User: The target is an Lrp/AsnC family transcriptional regulator: MIKDILKILETDARTTTKQIATMTNIPTAEVARLIKQAEKDHTILKYKTMINWDKVGEEQVWALIEVKIAPQRELGFDSIAERIYRFAQARTVYLVSGTYDLLVLAVGKTMHEVADFVSQKLAPIEGVQGTITHFALKRYKEDGEILEGEEGVKRQPVIL
The starting minibinder is: GEDMILQAELVNTFLYLINNYDDEKIIQEKLSAAAEEILKRPGISEKAKKEILELYDHLMKQVEEYIKIIEERRRKQ

Here is the predicted structure of the unmutated complex.
Amino acid sequence: MIKDILKILETDARTTTKQIATMTNIPTAEVARLIKQAEKDHTILKYKTMINWDKVGEEQVWALIEVKIAPQRELGFDSIAERIYRFAQARTVYLVSGTYDLLVLAVGKTMHEVADFVSQKLAPIEGVQGTITHFALKRYKEDGEILEGEEGVKRQPVIL
Amino acid sequence: GEDMILQAELVNTFLYLINNYDDEKIIQEKLSAAAEEILKRPGISEKAKKEILELYDHLMKQVEEYIKIIEERRRKQ
């Protein structure tokens, strides 16, 4: 019941309670109640708009930061992750499998801001063995939405 | 575009250097050399040169700040 309502809102948050009621065969008043309950108990965290800022001309600098945590485990992954996710610059923090331990997605207005975040906040954390930063030079698709439009990459000459 | 690529190179050099060296002068010397290499590249615009120089000046100061943070951490240990 609530799962179907949440799936509809996740796809299009502008879907009205009446539209959701029709789609789910749930009375409109009950849909409204369930949504309000989900907001109150933080099952619904936030309503956001996905914006293609490249089309607006507003500059954002995104980076994927690999964080390696020292093998000596006096500090747990959760403790270090918490220190990181308390920074507003860290938009996403995952414990990951593979060759590094935490994946951090960070944003700033400039390369300066990302560099400052890494050097002043991330790298000095006790237990952080090292970091590797990958700047997103172009974002093609994000959370299921294609960002590349009709105004795409400039034409390239063929060089042979 | 091209400005972003050159800036990313310099920032990544800076982040690599602070991760692998602990001597402020060595880090600054290597960062200076990296900035010089970028500034000498064929086809680099005057706008791009200005932006790289501004970024370089900022990062040189950040080397000092990073070393202060690390030295403060060591003193508390």

Advisor: All structures and binding effects here are computed by a model, not measured.

User: What's the likely effect of A8Q+I18R on the binder?

Advisor: Likely a large loss in binding. In the parent, the best design so far, A8 rests against the target's M111 and F135, and I18 against its S119. The variant has no reliable pose. Larger, polar side chains may suit these spots poorly, but neither swap is tested alone.

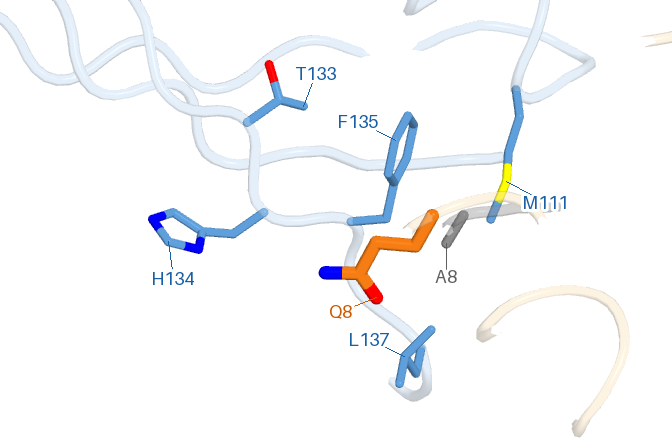
A8Q near the target's M111, F135 and L137, with the old side chain gray, the new one orange and target residues blue. In every panel, a dashed line is a polar contact in that particular model; the discussion ignores those that don't recur across predictions.

User: With L15F+L55N+Q62H+Q77K, would the complex be more or less stable?

Advisor: Much less stable, the model predicts. The parent's L15 meets the target's V118 and T133, L55 leans on H112, and Q62 hydrogen-bonds to Q120. Three contact positions change at once and no dependable pose emerges, so the cause stays open.

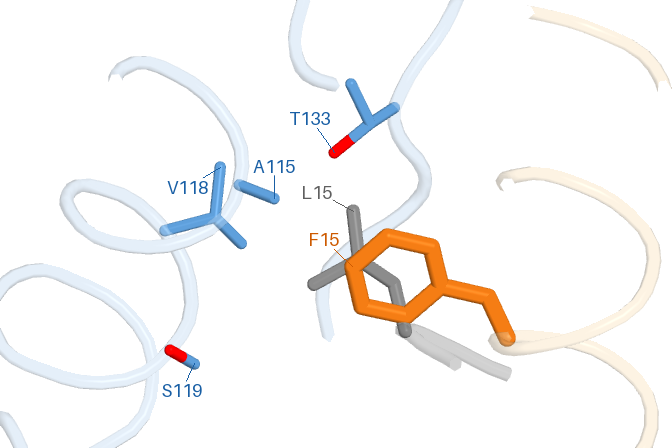
L15F beside the target's A115, V118, S119 and T133.

User: Is M4A+A8H+L59K+Q62L a tighter or a looser binder?

Advisor: Far looser in prediction, with no convincing placement. Alanine cannot match M4's reach toward the target's M111 and L137, histidine may crowd its F135, and leucine cannot keep Q62's hydrogen bond. Any could contribute, so the starting design remains the parent.

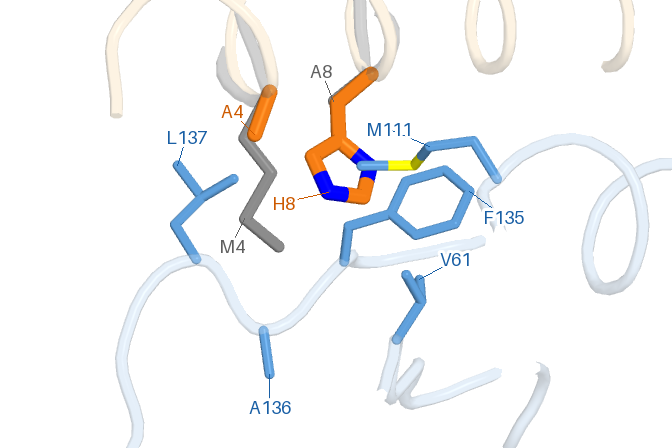
A8H and M4A, laid onto the parent's pose, near the target's M111, F135 and L137.

User: What is the expected affinity change for L15F+Q62R?

Advisor: An expected increase, making this the new parent. The binder's F15 keeps leucine's contacts with the target's V118 and T133 and adds A115 and F135, as a broad ring can on a largely nonpolar patch. R62 forms a salt bridge with the target's acidic D116, while the binder's E65 now hydrogen-bonds to Q120. L15F was also in the second step, so that loss probably involved its companions.

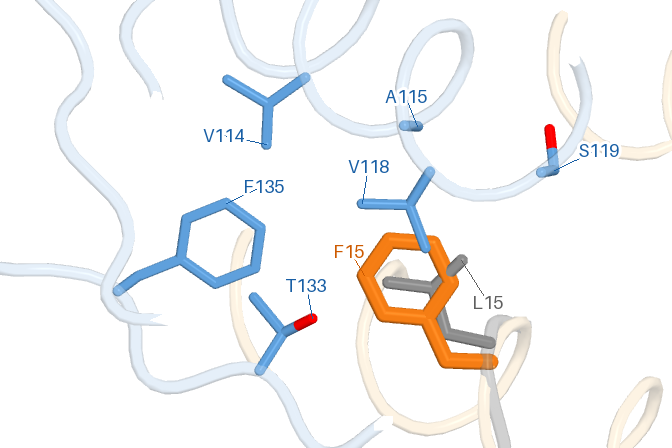
L15F among the target's A115, V118, T133 and F135.

User: Does V11A+R62P give better affinity than the parent has?

Advisor: No, predicted affinity is far poorer, and the pose is uncertain. The parent's V11 nestles among the target's M111, A115 and F135, where alanine would fill less space. Proline gives up the salt bridge to D116 and may also kink the binder's third helix.

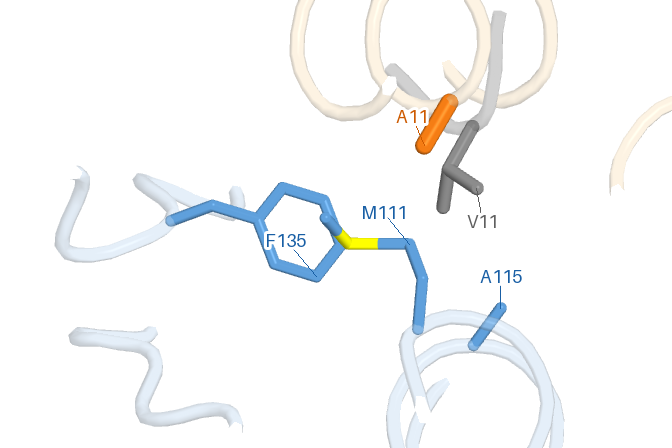
V11A next to the target's M111, A115 and F135.

User: What is M4R+I70M likely to do?

Advisor: Likely a gain in binding, and both swaps carry forward. M4 lay against the target's M111 and L137. Arginine keeps M111 with its long stem, while also pairing with E59 and hydrogen-bonding to the Q60 backbone. M70 reaches the target's P124, which I70 did not steadily touch in the parent, and the binder's R73 gains a bond to the I125 backbone. Either end may supply the gain.

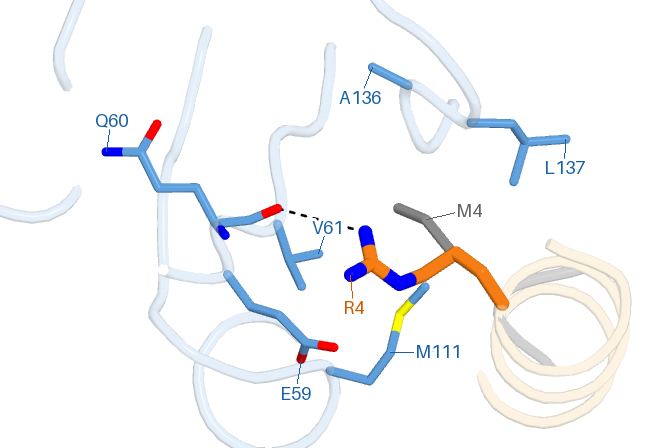
M4R near the target's E59, Q60, M111 and L137.

User: Would F14L+F15Y+L59N+Q77H make the complex more or less stable?

Advisor: Much less stable, by prediction, with no trustworthy pose. The parent's F14 lies on the target's S119, and F15 fills the patch around V118. L59 and Q77 only graze the target, which makes the two ring swaps the likelier suspects.

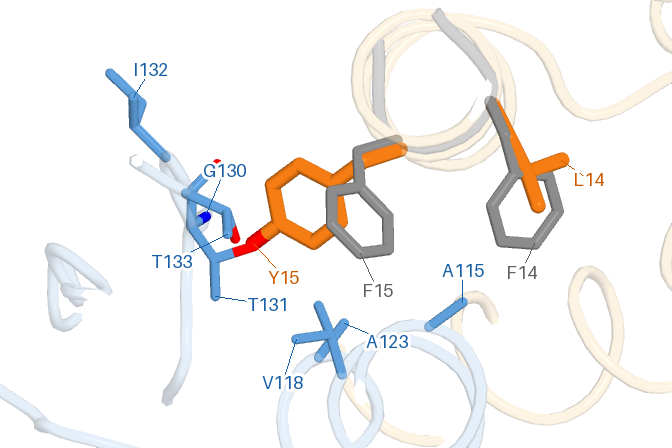
F15Y and F14L, laid onto the parent's pose, near the target's A115, V118 and T133.

User: Is F15Y+L55Y tighter or looser than the parent?

Advisor: Predicted to be far looser, again without a settled pose. The parent's L55 fits against the target's M111 and H112, where tyrosine may be too bulky. Both variants carrying F15Y fare badly, suggesting that its hydroxyl is hard to bury, though that swap never appears alone.

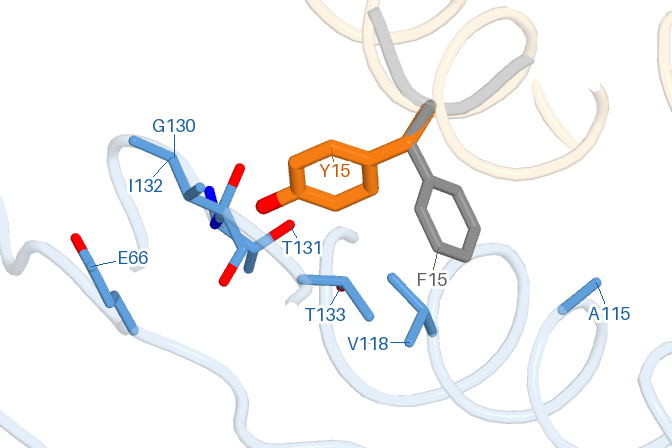
F15Y, laid onto the parent's pose, near the target's V118, T131 and T133.

User: How should affinity change with F15L+I69K?

Advisor: The model expects a decrease. Back at leucine, the binder's position 15 keeps the target's V118 and T133 but loses A115 and F135. K69 retains isoleucine's contacts with Q120 and P124. The missing ring is a plausible cause, although the added charge could also matter.

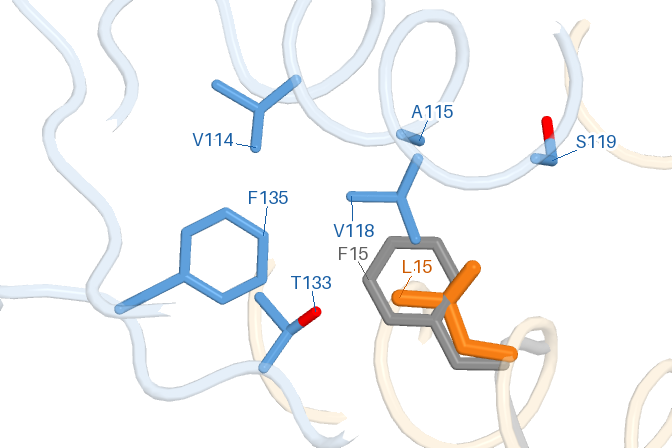
F15L among the target's A115, V118, T133 and F135.

User: Does E54G+I69V+M70F+Q77Y improve on the parent's affinity?

Advisor: No, computed affinity is much poorer. The binder's I69 and M70 both covered the target's P124, whereas neither V69 nor F70 holds a steady contact. R73 loses its bonds to the P124 and I125 backbone, and I18 leaves S119. This end of the binder seems to let go, and glycine may also weaken the helix.

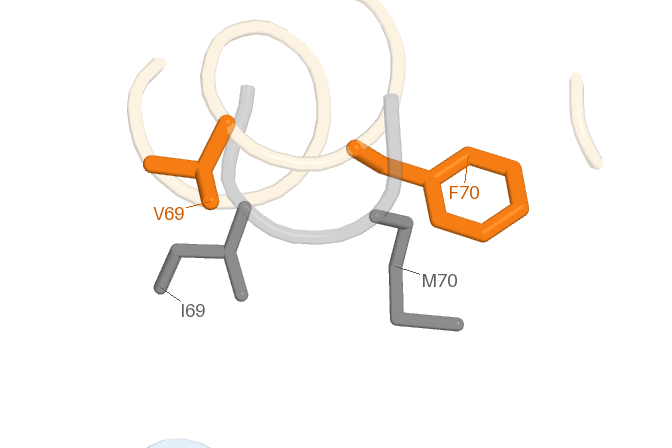
I69V and M70F, with the old binder laid onto the new pose and no target residue close enough to draw.

User: What's the likely effect of N12Q+E65R+I69L+K76R?

Advisor: Likely a gain in binding, so this becomes the parent. One carbon longer than asparagine, the binder's Q12 keeps the target's F135 and reaches the T133 backbone with a hydrogen bond. R65 and L69 preserve the earlier contacts, and R76 makes no steady one. The binder's R73 trades its P124 backbone bond for bonds to A123 and V128. The added backbone bonds may explain the gain.

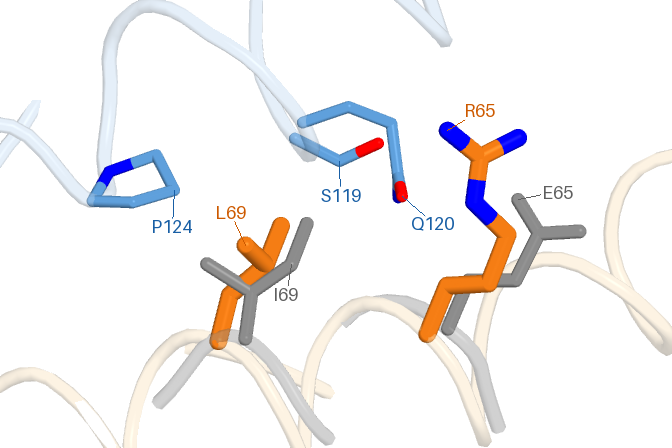
I69L and E65R beside the target's S119, Q120 and P124.

User: With A8I+N19Q+E54D+V63T, is the complex more or less stable?

Advisor: More stable, the model predicts, and all four swaps are kept. I8 offers the target's F135 more nonpolar surface than alanine did. Where N19 and E54 merely brushed the target, Q19 hydrogen-bonds to its T131 backbone and D54 to its H112. T63 makes no steady contact, and the binder's R65 loses its bond to Q120. No single swap can take the credit.

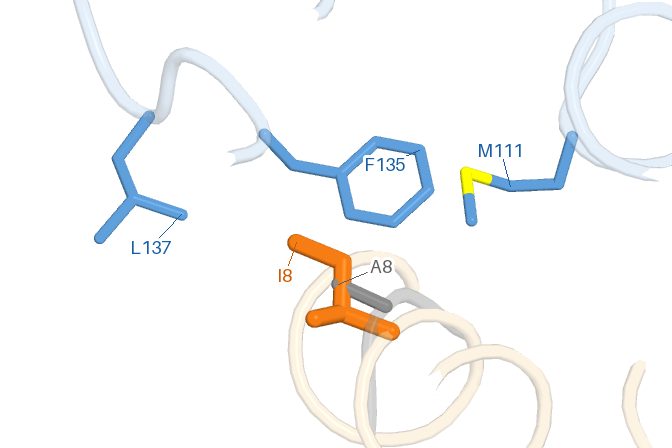
A8I near the target's M111, F135 and L137.

User: Does Q7L+Q12N+I18T+H58T bind more tightly or more loosely?

Advisor: Much more loosely, in prediction. L7 still meets the target's M111, but the shorter N12 loses the T133 backbone bond and T18 slips off S119. The binder's H58 touched H112 and hydrogen-bonded to D116, while threonine keeps only H112. R4's salt bridge also goes. Shorter side chains apparently fall short of several partners.

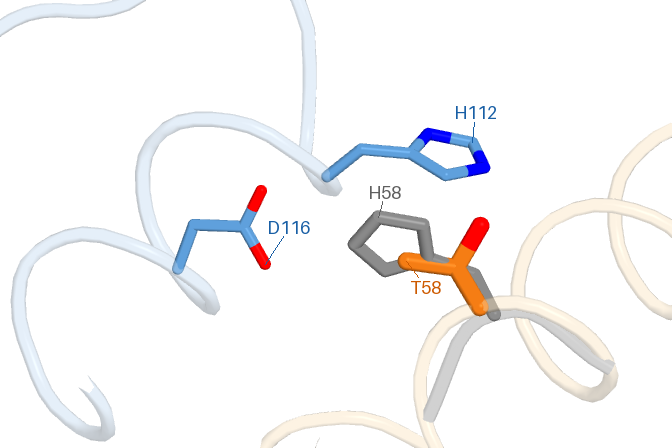
H58T beside the target's H112 and D116.

User: What affinity change is expected for I8M+F14M+D54K+Q77K?

Advisor: A predicted decrease, even though M8 adds the target's M111 and L137 to its F135 contact and M14 stays on S119. K54 loses aspartate's hydrogen bond to H112. The binder's R4 also parts from E59, and its L55 from M111. These losses may outweigh the wider contact at position 8.

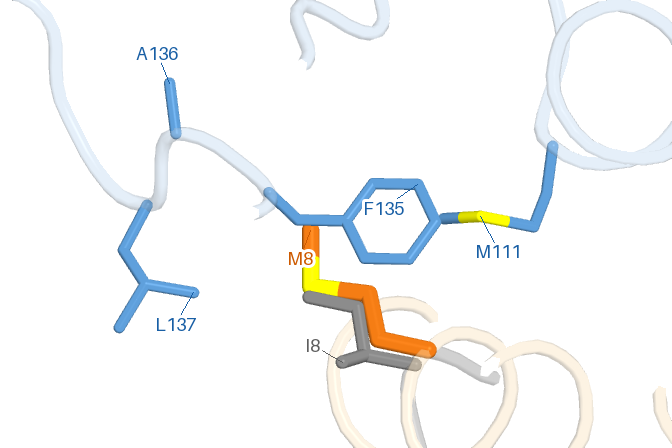
I8M among the target's M111, F135 and L137.

User: Does I8V+L55T have better affinity than the parent?

Advisor: No, modelled affinity is poorer. V8 still touches the target's F135, but T55 gives up leucine's contact with M111 and scarcely reaches H112. The neighboring binder residue D54 loses its H112 bond too. That points toward position 55, without clearing the smaller valine.

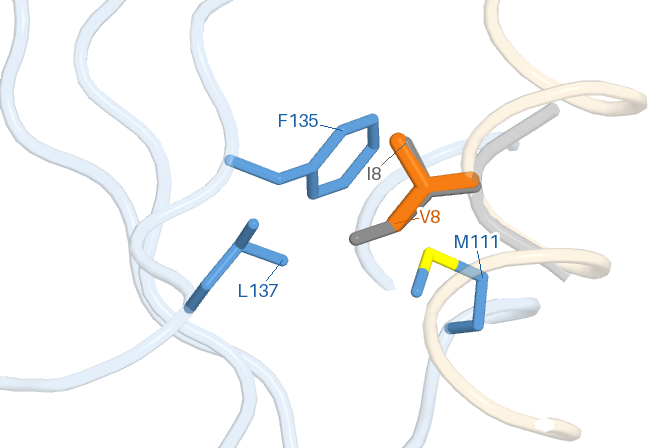
I8V near the target's M111, F135 and L137.

User: What would Q19K+R62D likely do?

Advisor: Likely a large loss in binding, with no credible pose. Aspartate replaces the parent's salt-bridging R62 with a negative charge facing the target's D116, which should repel it. Lysine may also fail to reproduce Q19's bond to the T131 backbone.

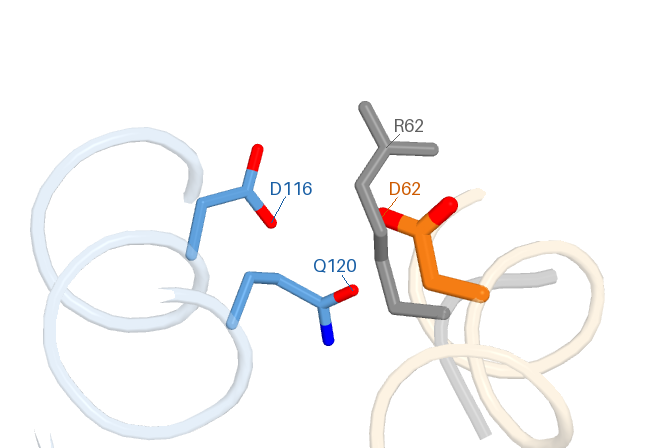
R62D, laid onto the parent's pose, beside the target's D116 and Q120.

User: Which design comes out best?

Advisor: The parent formed by A8I+N19Q+E54D+V63T. It has a confidently modelled interface and is predicted to bind far better than the start: GEDRILQIELVQTFFYLIQNYDDEKIIQEKLSAAAEEILKRPGISEKAKKEILDLYDHLMKRTERYIKLMEERRRRQ

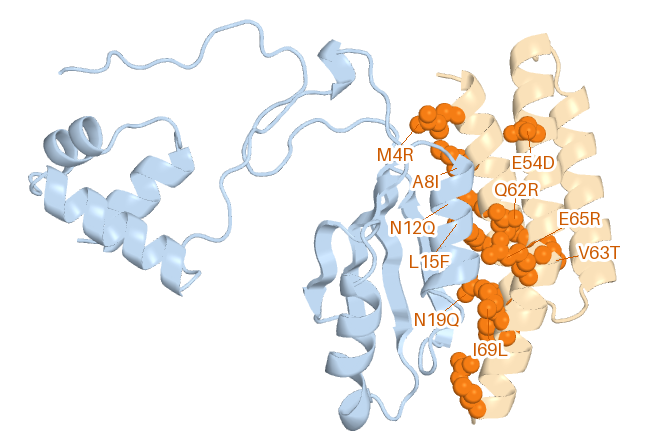
The whole final complex, with the target pale blue, the binder pale orange and side chains that differ from the start as orange spheres.

User: What does this target want from a binder?

Advisor: The predictions favor a nonpolar core on the binder's first helix, with I8, V11 and F15 covering the target's M111, A115, V118 and F135, and F14 and I18 against its S119. Around that core, they favor polar side chains with enough reach: R4 for the target's E59, and Q12 and Q19 for its exposed strand backbone at T133 and T131.

On the binder's third helix, they favor D54 and L55 at the target's H112, with H58 and a positive R62 at D116. Farther along, L69 and M70 cover the target's P124, and R73 bonds to that loop's backbone.

The predictions disfavor variants with polar residues at binder position 8, tyrosine at 15, proline or aspartate at 62, or shortened side chains at 11, 12, 55, 58 and 69. Every step combines swaps, so each of these preferences is an inference.